User: The target is a DUF1311 domain-containing protein from Cronobacter, possibly just one domain of it, and the binder is an antibody Fv.

Target: MGTLNDRSQRALKNAFEAKLSEINAFDFTRWWRGTQAQKDQMISTLKKNQAAWLSYRDDYCGLVTTADQGTHAFSENMLSCILNMNSEREKALLAIQPAPAE

Starting binder: VH: QVQLKESGPGLVAPSQSLSITCTVSGFSLSDAKVHWVRQPPGKGLEWLGVILQLGVAFYNSALMSRVSISKDNSKSQVFLKMKSLQTDDTAMYYCARLPDEWSYDDDDMDYWGQGTSVTVSS VL: QAVVTQESALTTSPGETVTLTCRSSTGAITDVSYVNWVQEKPDHLFTGLIGGTNTRFPGVPARFSGSLIGDKAALTITGAQTEDEAIYFCALQLFYISVFGGGTKLTVL

In silico complex, binder last:
């Protein structure tokens, strides 16, 4: 299961870094009364949000697998939880867009 | 400033139980995991377990029948309890805040307590 | 069940470059593995050096660097100094589980 975990972690890392790049490259003057401070705040908030989400993922998958500790199913159930959580987070990151909706 | 400090009994008789308290300052236990690690004399580091932000604990599988980790967020304390001690449980015991996987926070680094010595002897 | 393996001892001289390695029994250490390096000096003084395989923590001298070499993690000391004589541990983080290597005793003569 190491290969599946590596792919999942890389996909999440790439999705997050791609979103940071998208926001950083966006022309904030296209926002109604946009400022550099608002753009900087969006970047800072995304970084904090990602850190909080990683903590949430670990706590959640810890809860999901609490009963499995000491059994042979623990590693599989932990990995499955992490993979599912990472996949959902990648989708959530796509919803964060600097460009106004049309 | 982040600090962790262990306090334990020093000397424990074989077959008895161990309780060590880790007191933290400079951060909230609701915001960080705390790990327990020990080092037998002249040997390497052995990870004992971790308590997560919401209080779920995970343990070294070789020791999990004997180890319990809990905390009290309001007192900024983490507790290590270990039962059925033998002489090979003699070690320095540390609590530590270790870096999180894939953190994007500049302050995400190692913070170790000074350790507390536990000797298991008759 | 991961076992992390390090050289038990290495000897170097002041000014030399030395590389310590860290290998996992469960497979290759990759660019998405999370490996930390910690220095232990006399009287149980632990100082974190490297996180995330290659990120030097604040205050750590620039002569310390972390990298991947093949399927292993590596700690390189470029221009070793006598105060670098210490035991060096690598730790592989797997979510909230930390697996420590046996430690490398570095002697600087």
């Amino acid at each position: 299961m190491g290969t599946l975990n590596d792919r999942s972690q890389r996909a999440l890392k790439n999705a997050f870094e791609a979103k940071l790049s998208e926001i950083n490259a966006f022309d904030f003057t296209r926002w109604w009364r946009g400022t550099q401070a608002q753009k900087d705040q969006m970047i800072s908030t995304l970084k904090k949000n990602q850190a909080a989400w990683l903590s949430y993922r670990d706590d959640y998958c810890g809860l999901v697998t609490t009963a499995d500790q000491g059994t042979h199913a623990f590693s599989e159930n932990m990995l499955s939880c992490i993979l599912n959580m990472n996949s959902e987070r990648e989708k959530a990151l796509l919803a964060i867009q600097p460009a106004p909706a049309e | 400033q982040v600090q962790l400090k262990e306090s334990g009994p020093g000397l424990v008789a074989p077959s008895q139980s161990l309780s060590i308290t880790c007191t933290v300052s400079g951060f909230s236990l609701s915001d960080a995991k705390v790990h327990w690690v020990r080092q037998p004399p002249g040997k390497g580091l052995e990870w004992l377990g971790v308590i997560l932000q919401l209080g779920v604990a995970f343990y070294n599988s070789a020791l999990m029948s004997r180890v319990s980790i809990s905390k009290d967020n309001s007192k900024s304390q983490v507790f290590l309890k270990m039962k059925s001690l033998q002489t090979d449980d003699t070690a320095m015991y540390y609590c530590a805040r270790l870096p999180d996987e894939w953190s994007y926070d500049d302050d995400d680094m190692d913070y170790w307590g000074q350790g507390t010595s536990v000797t298991v002897s008759s | 069940q991961a076992v992390v393996t390090q050289e038990s001892a290495l000897t170097t001289s002041p000014g030399e470059t030395v590389t310590l390695t860290c290998r996992s029994s469960t497979g290759a250490i990759t660019d998405v593995s999370y490996v930390n390096w910690v220095q232990e000096k006399p009287d149980h003084l632990f100082t974190g050096l490297i996180g995330g395989t290659n990120t030097r923590f604040p205050g750590v001298p620039a002569r310390f660097s972390g990298s991947l070499i093949g399927d292993k993690a590596a700690l390189t000391i470029t221009g070793a100094q006598t105060e670098d004589e210490a035991i060096y541990f690598c730790a592989l983080q797997l979510f909230y589980i930390s697996v420590f290597g046996g430690g490398t005793k570095l002697t600087v003569l």

What is the site like?

Reply: It is mostly helical, with some loop, and mixes charged, polar and hydrophobic residues. The starting Fv has no reliable placement on it. Nothing here is measured: structures and binding effects alike are predictions. Numbering runs sequentially along each chain, and each mutant is built on and compared with the baseline, the best design so far.

User: What does light-chain F95R do?

Reply: It is predicted to be tolerated, and the baseline stays. With either an aromatic ring or a positive charge at this CDR-L3 position, the Fv's placement is uncertain, so contacts cannot be compared.

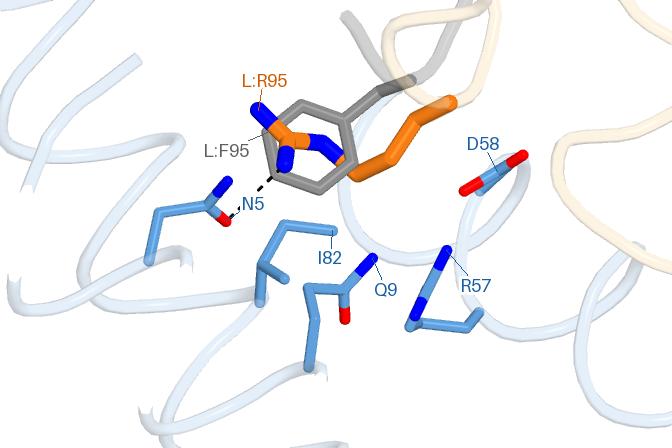
Light-chain F95R near target N5, D58 and I82, with the old side chain gray, the new one orange and target residues blue. These views use one predicted model apiece and draw its polar contacts as dashes; the description keeps to bonds found in a majority of the models.

User: And light-chain I97L?

Reply: This is a predicted gain, and L97 enters the baseline. The Fv now has a credible pose, yet this CDR-L3 leucine makes no consistent contact with the target, so direct contacts do not explain the benefit.

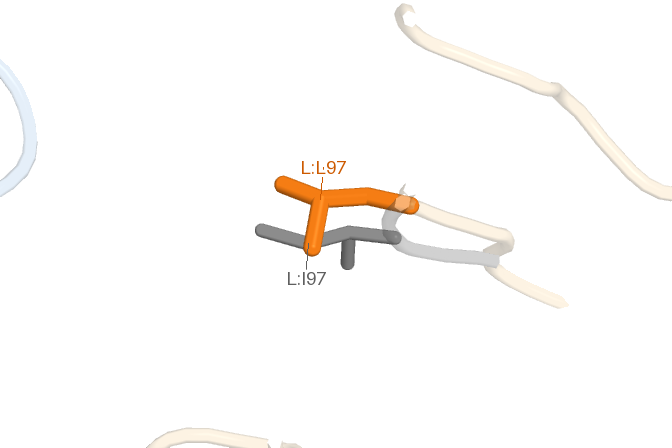
Light-chain I97L, with no target residue close enough to draw.

User: What about heavy-chain V56T?

Reply: It is predicted to be advantageous and is carried forward. In CDR-H2, valine rests against target G62 and L63. Threonine keeps the G62 contact and hydrogen-bonds to target D59 through both side chain and backbone. The pose shifts, and heavy-chain G55 also bonds to D59, though heavy-chain Q53 and E101 lose bonds to target S55 and Q9. A hydroxyl probably suits this acidic neighbor better than a methyl does.

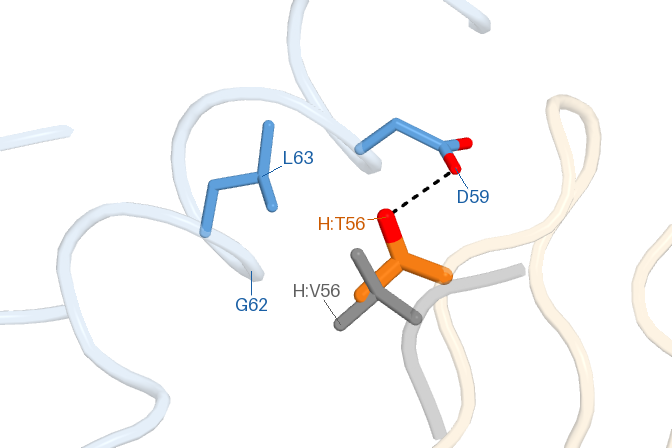
Heavy-chain V56T beside target D59, G62 and L63.

User: How does light-chain L94Y fare?

Reply: The prediction is that it is tolerated, with no real gain, so L94 stays. Leucine lies against target F74, whereas tyrosine only grazes target S75. Heavy-chain F58 picks up F74, which may compensate.

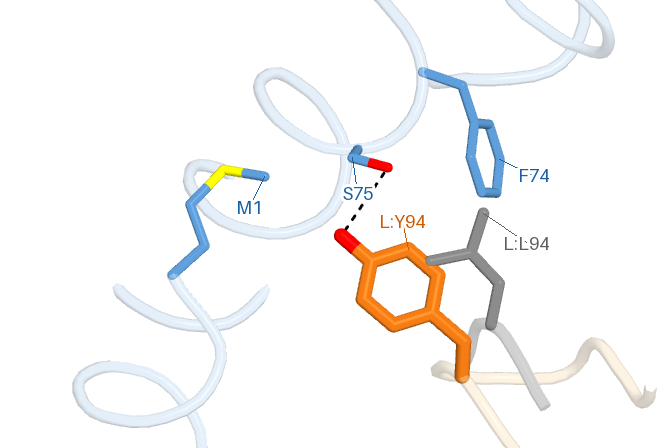
Light-chain L94Y near target F74 and S75.

User: And heavy-chain T56F?

Reply: The predicted loss is large, and T56 stays. The Fv no longer settles into a reliable pose. Phenylalanine lacks the hydroxyl that bonds to target D59, and its ring is probably too bulky beside target G62.

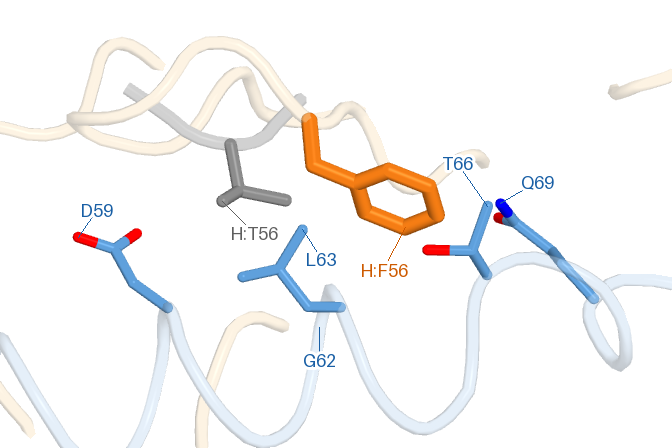
Heavy-chain T56F with target D59, G62 and L63.

User: What happens with heavy-chain Q53P?

Reply: It is predicted to be damaging and is dropped. This CDR-H2 glutamine touches target S55 and hydrogen-bonds to D58 by its side chain and D59 by its backbone. Proline, lacking both the amide side chain and a backbone NH, only brushes S55 and D59. The pose shifts, and heavy-chain K33 loses its salt bridge to target D58.

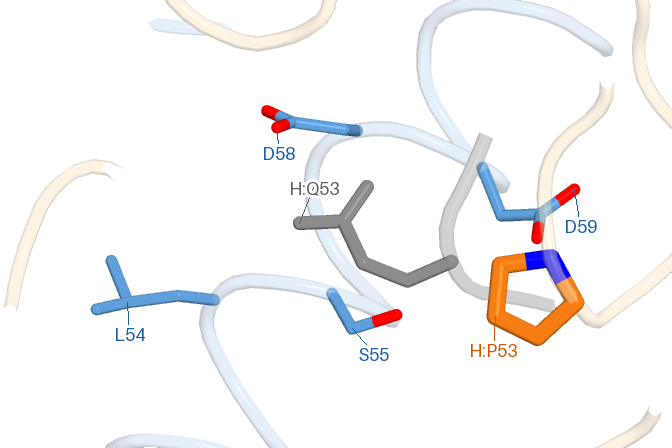
Heavy-chain Q53P near target S55, D58 and D59.

User: What about light-chain F95L?

Reply: A large predicted loss keeps F95 in place. In the current baseline, its ring nestles among target S75, M78, L79 and I82; with leucine, the pose becomes uncertain. This largely hydrophobic patch seems to need a broad ring. Arginine's earlier tolerance says little, since that baseline had no dependable pose to lose.

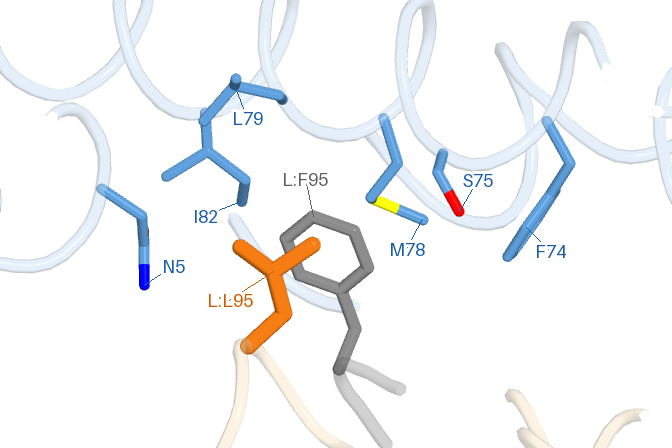
Light-chain F95L among target S75, M78, L79 and I82.

User: And heavy-chain K33Y with light-chain Y96F?

Reply: The pair is predicted to be damaging, so neither is kept. In CDR-H1, tyrosine still touches target D58 and bonds to the backbone of target S55, but cannot form lysine's salt bridge. Light-chain F96 keeps the contact with target M78 and adds D58. The pose shifts, and heavy-chain L54 and G55 lose their backbone bonds to target D59. The missing charge is a plausible cause, but neither change is tested alone.

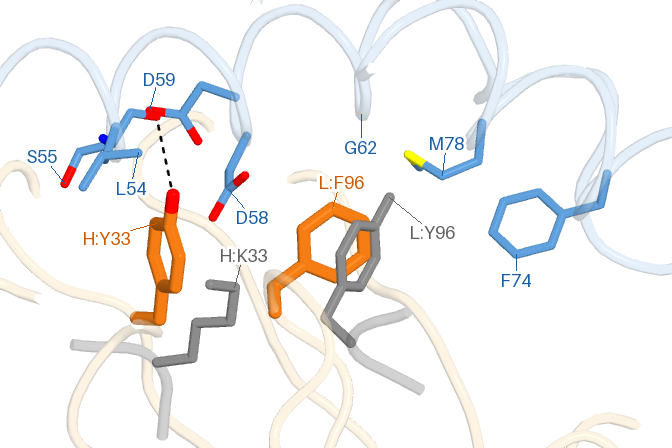
Heavy-chain K33Y and light-chain Y96F near target S55, D58 and M78.

User: How about heavy-chain Q53M?

Reply: It brings a predicted loss, and Q53 stays. Methionine preserves the contact with target S55 and the backbone bond to D59, but not the hydrogen bond to D58. Proline loses that bond too, which suggests that the polar amide matters.

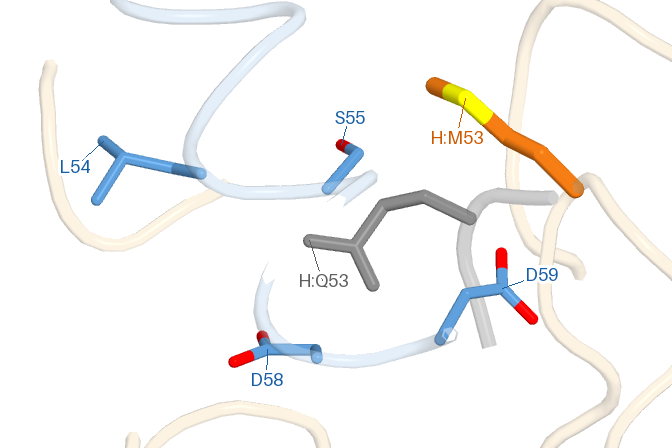
Heavy-chain Q53M beside target S55, D58 and D59.

User: What does heavy-chain Y104Q do?

Reply: It is predicted to be severely damaging and is discarded. This CDR-H3 tyrosine lies across target K13, F16 and L54 and hydrogen-bonds to Q50. Glutamine retains only L54, presumably because it cannot cover that nonpolar surface as a ring does.

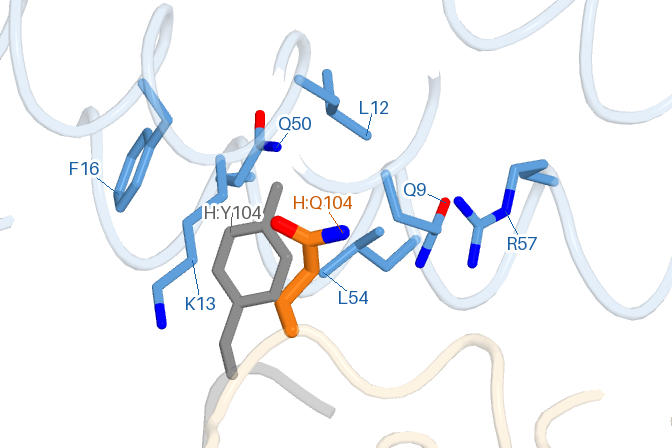
Heavy-chain Y104Q with target K13, F16, Q50 and L54.

User: And heavy-chain Y59P?

Reply: The result is a predicted loss, so Y59 remains. Its backbone, in CDR-H2, hydrogen-bonds to target Q69, which proline hardly reaches. The pose shifts, and heavy-chain G55 loses its bond to target D59. The cost may come from altering the backbone more than from removing the ring.

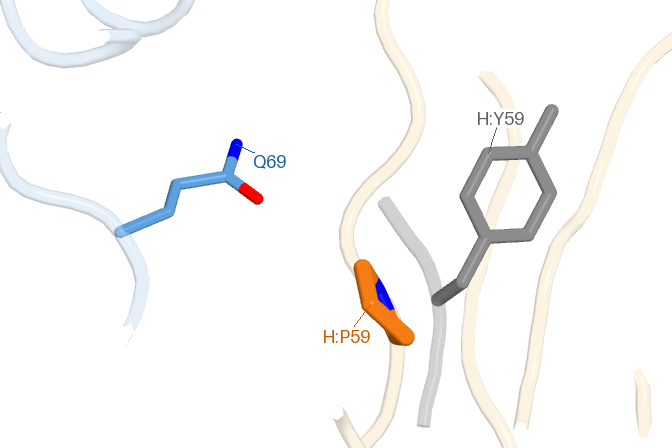
Heavy-chain Y59P near target Q69.

User: What about heavy-chain Y104T?

Reply: It is predicted to be damaging, and Y104 stays. Threonine merely skims target K13 and gives up F16, Q50 and L54, again pointing to the ring's coverage. The contacts do not explain why it costs less than glutamine.

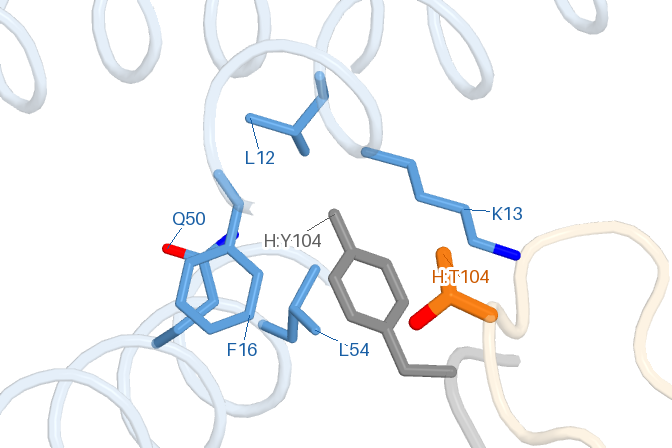
Heavy-chain Y104T near target K13, F16, Q50 and L54.

User: How does heavy-chain F58L/W102Y fare?

Reply: It gives a large predicted gain, and both changes join the baseline. In CDR-H2, leucine keeps phenylalanine's contact with target Q69 but releases G62 and T66. In CDR-H3, tyrosine retains tryptophan's hydrogen bond to target D6 and contact with Q9, while also nestling against D6. Heavy-chain framework M64 reaches target Q69, and heavy-chain D100 no longer sits close to the like-charged target D58. The smaller side chains may seat the Fv better, but the credit cannot be divided.

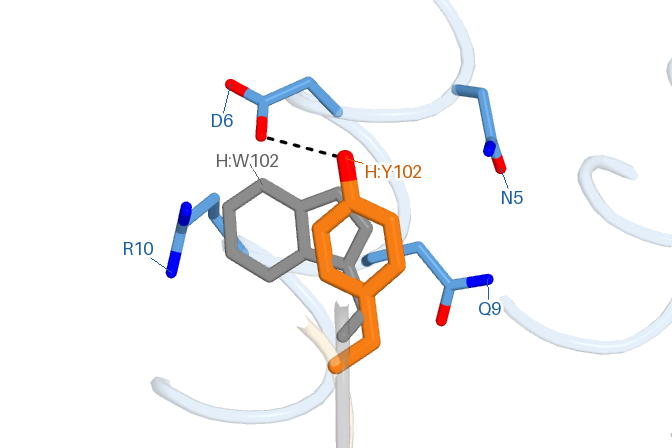
Heavy-chain W102Y beside target D6 and Q9.

User: And heavy-chain L58R with light-chain S33A?

Reply: Together they are predicted to be very damaging, and both are dropped. Arginine trades the contact with target Q69 for hydrogen bonds to T66 and the G62 backbone. Light-chain position 33, in CDR-L1, makes no lasting contact either way. The pose shifts, heavy-chain M64 leaves target Q69, and heavy-chain D100 again approaches target D58. Arginine is the likelier cause, though it is not isolated.

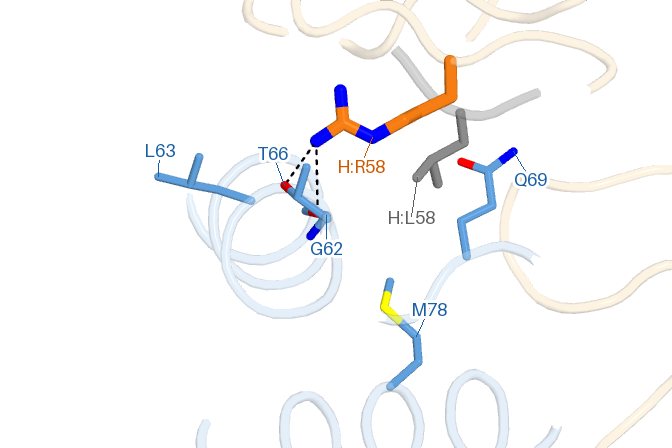
Heavy-chain L58R near target G62, T66 and Q69.

User: What happens with heavy-chain L52V?

Reply: The predicted loss is large, so L52 stays. Leucine sits against target D59, and with valine the Fv has no trustworthy placement. The shorter, beta-branched side chain may fail to support CDR-H2 there.

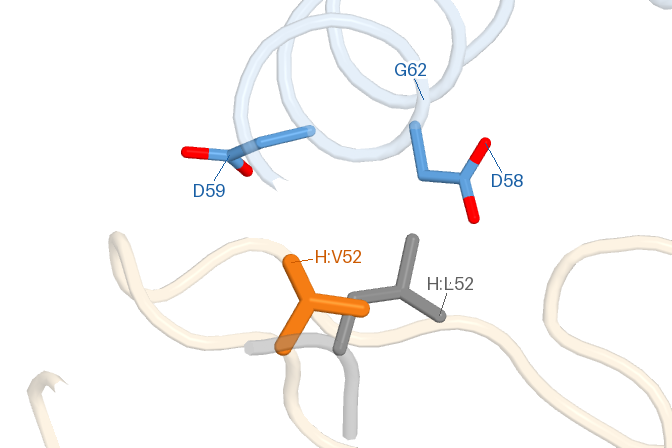
Heavy-chain L52V beside target D58, D59 and G62.

User: Which design comes out best?

Reply: The one with heavy-chain V56T/F58L/W102Y and light-chain I97L. It is a large predicted gain over the start, with a confidently modelled interface.

Its sequence: VH: QVQLKESGPGLVAPSQSLSITCTVSGFSLSDAKVHWVRQPPGKGLEWLGVILQLGTALYNSALMSRVSISKDNSKSQVFLKMKSLQTDDTAMYYCARLPDEYSYDDDDMDYWGQGTSVTVSS VL: QAVVTQESALTTSPGETVTLTCRSSTGAITDVSYVNWVQEKPDHLFTGLIGGTNTRFPGVPARFSGSLIGDKAALTITGAQTEDEAIYFCALQLFYLSVFGGGTKLTVL

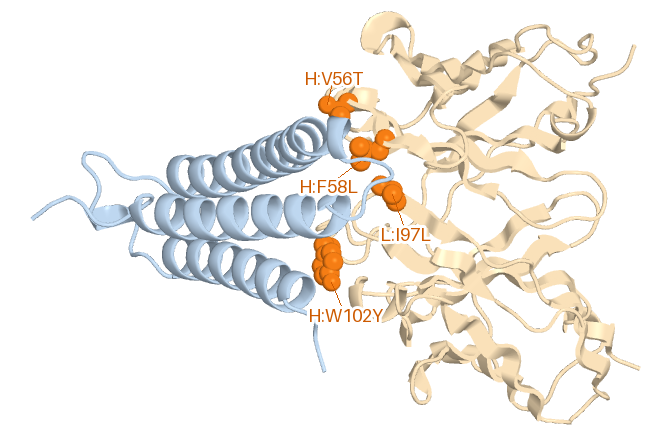
The whole final complex, with the target pale blue, the binder pale orange and side chains that differ from the start as orange spheres.

User: So what does this target want from a binder?

Reply: The predictions favor polar partners for target D58 and D59. Heavy-chain K33 supplies a salt bridge, Q53 an amide and T56 a small hydroxyl side chain, while the backbone from Q53 to T56 bonds to D59, with L52 alongside.

They also favor aromatic rings on the hydrophobic patches: light-chain F95 against target M78, L79 and I82, and heavy-chain Y104 across target K13, F16 and L54. Light-chain Y96 and L97 add contacts with target M78 and F74, respectively. Heavy-chain L58 at target Q69 and Y102 at target D6 and Q9 are favored as a pair.

In the heavy chain, the predictions argue against proline at 53 or 59, methionine at 53, bulk at 56, shortening L52 and probably arginine at 58. They also argue against giving up the rings of heavy-chain Y104 or light-chain F95, even for a side chain that is still polar or still hydrophobic.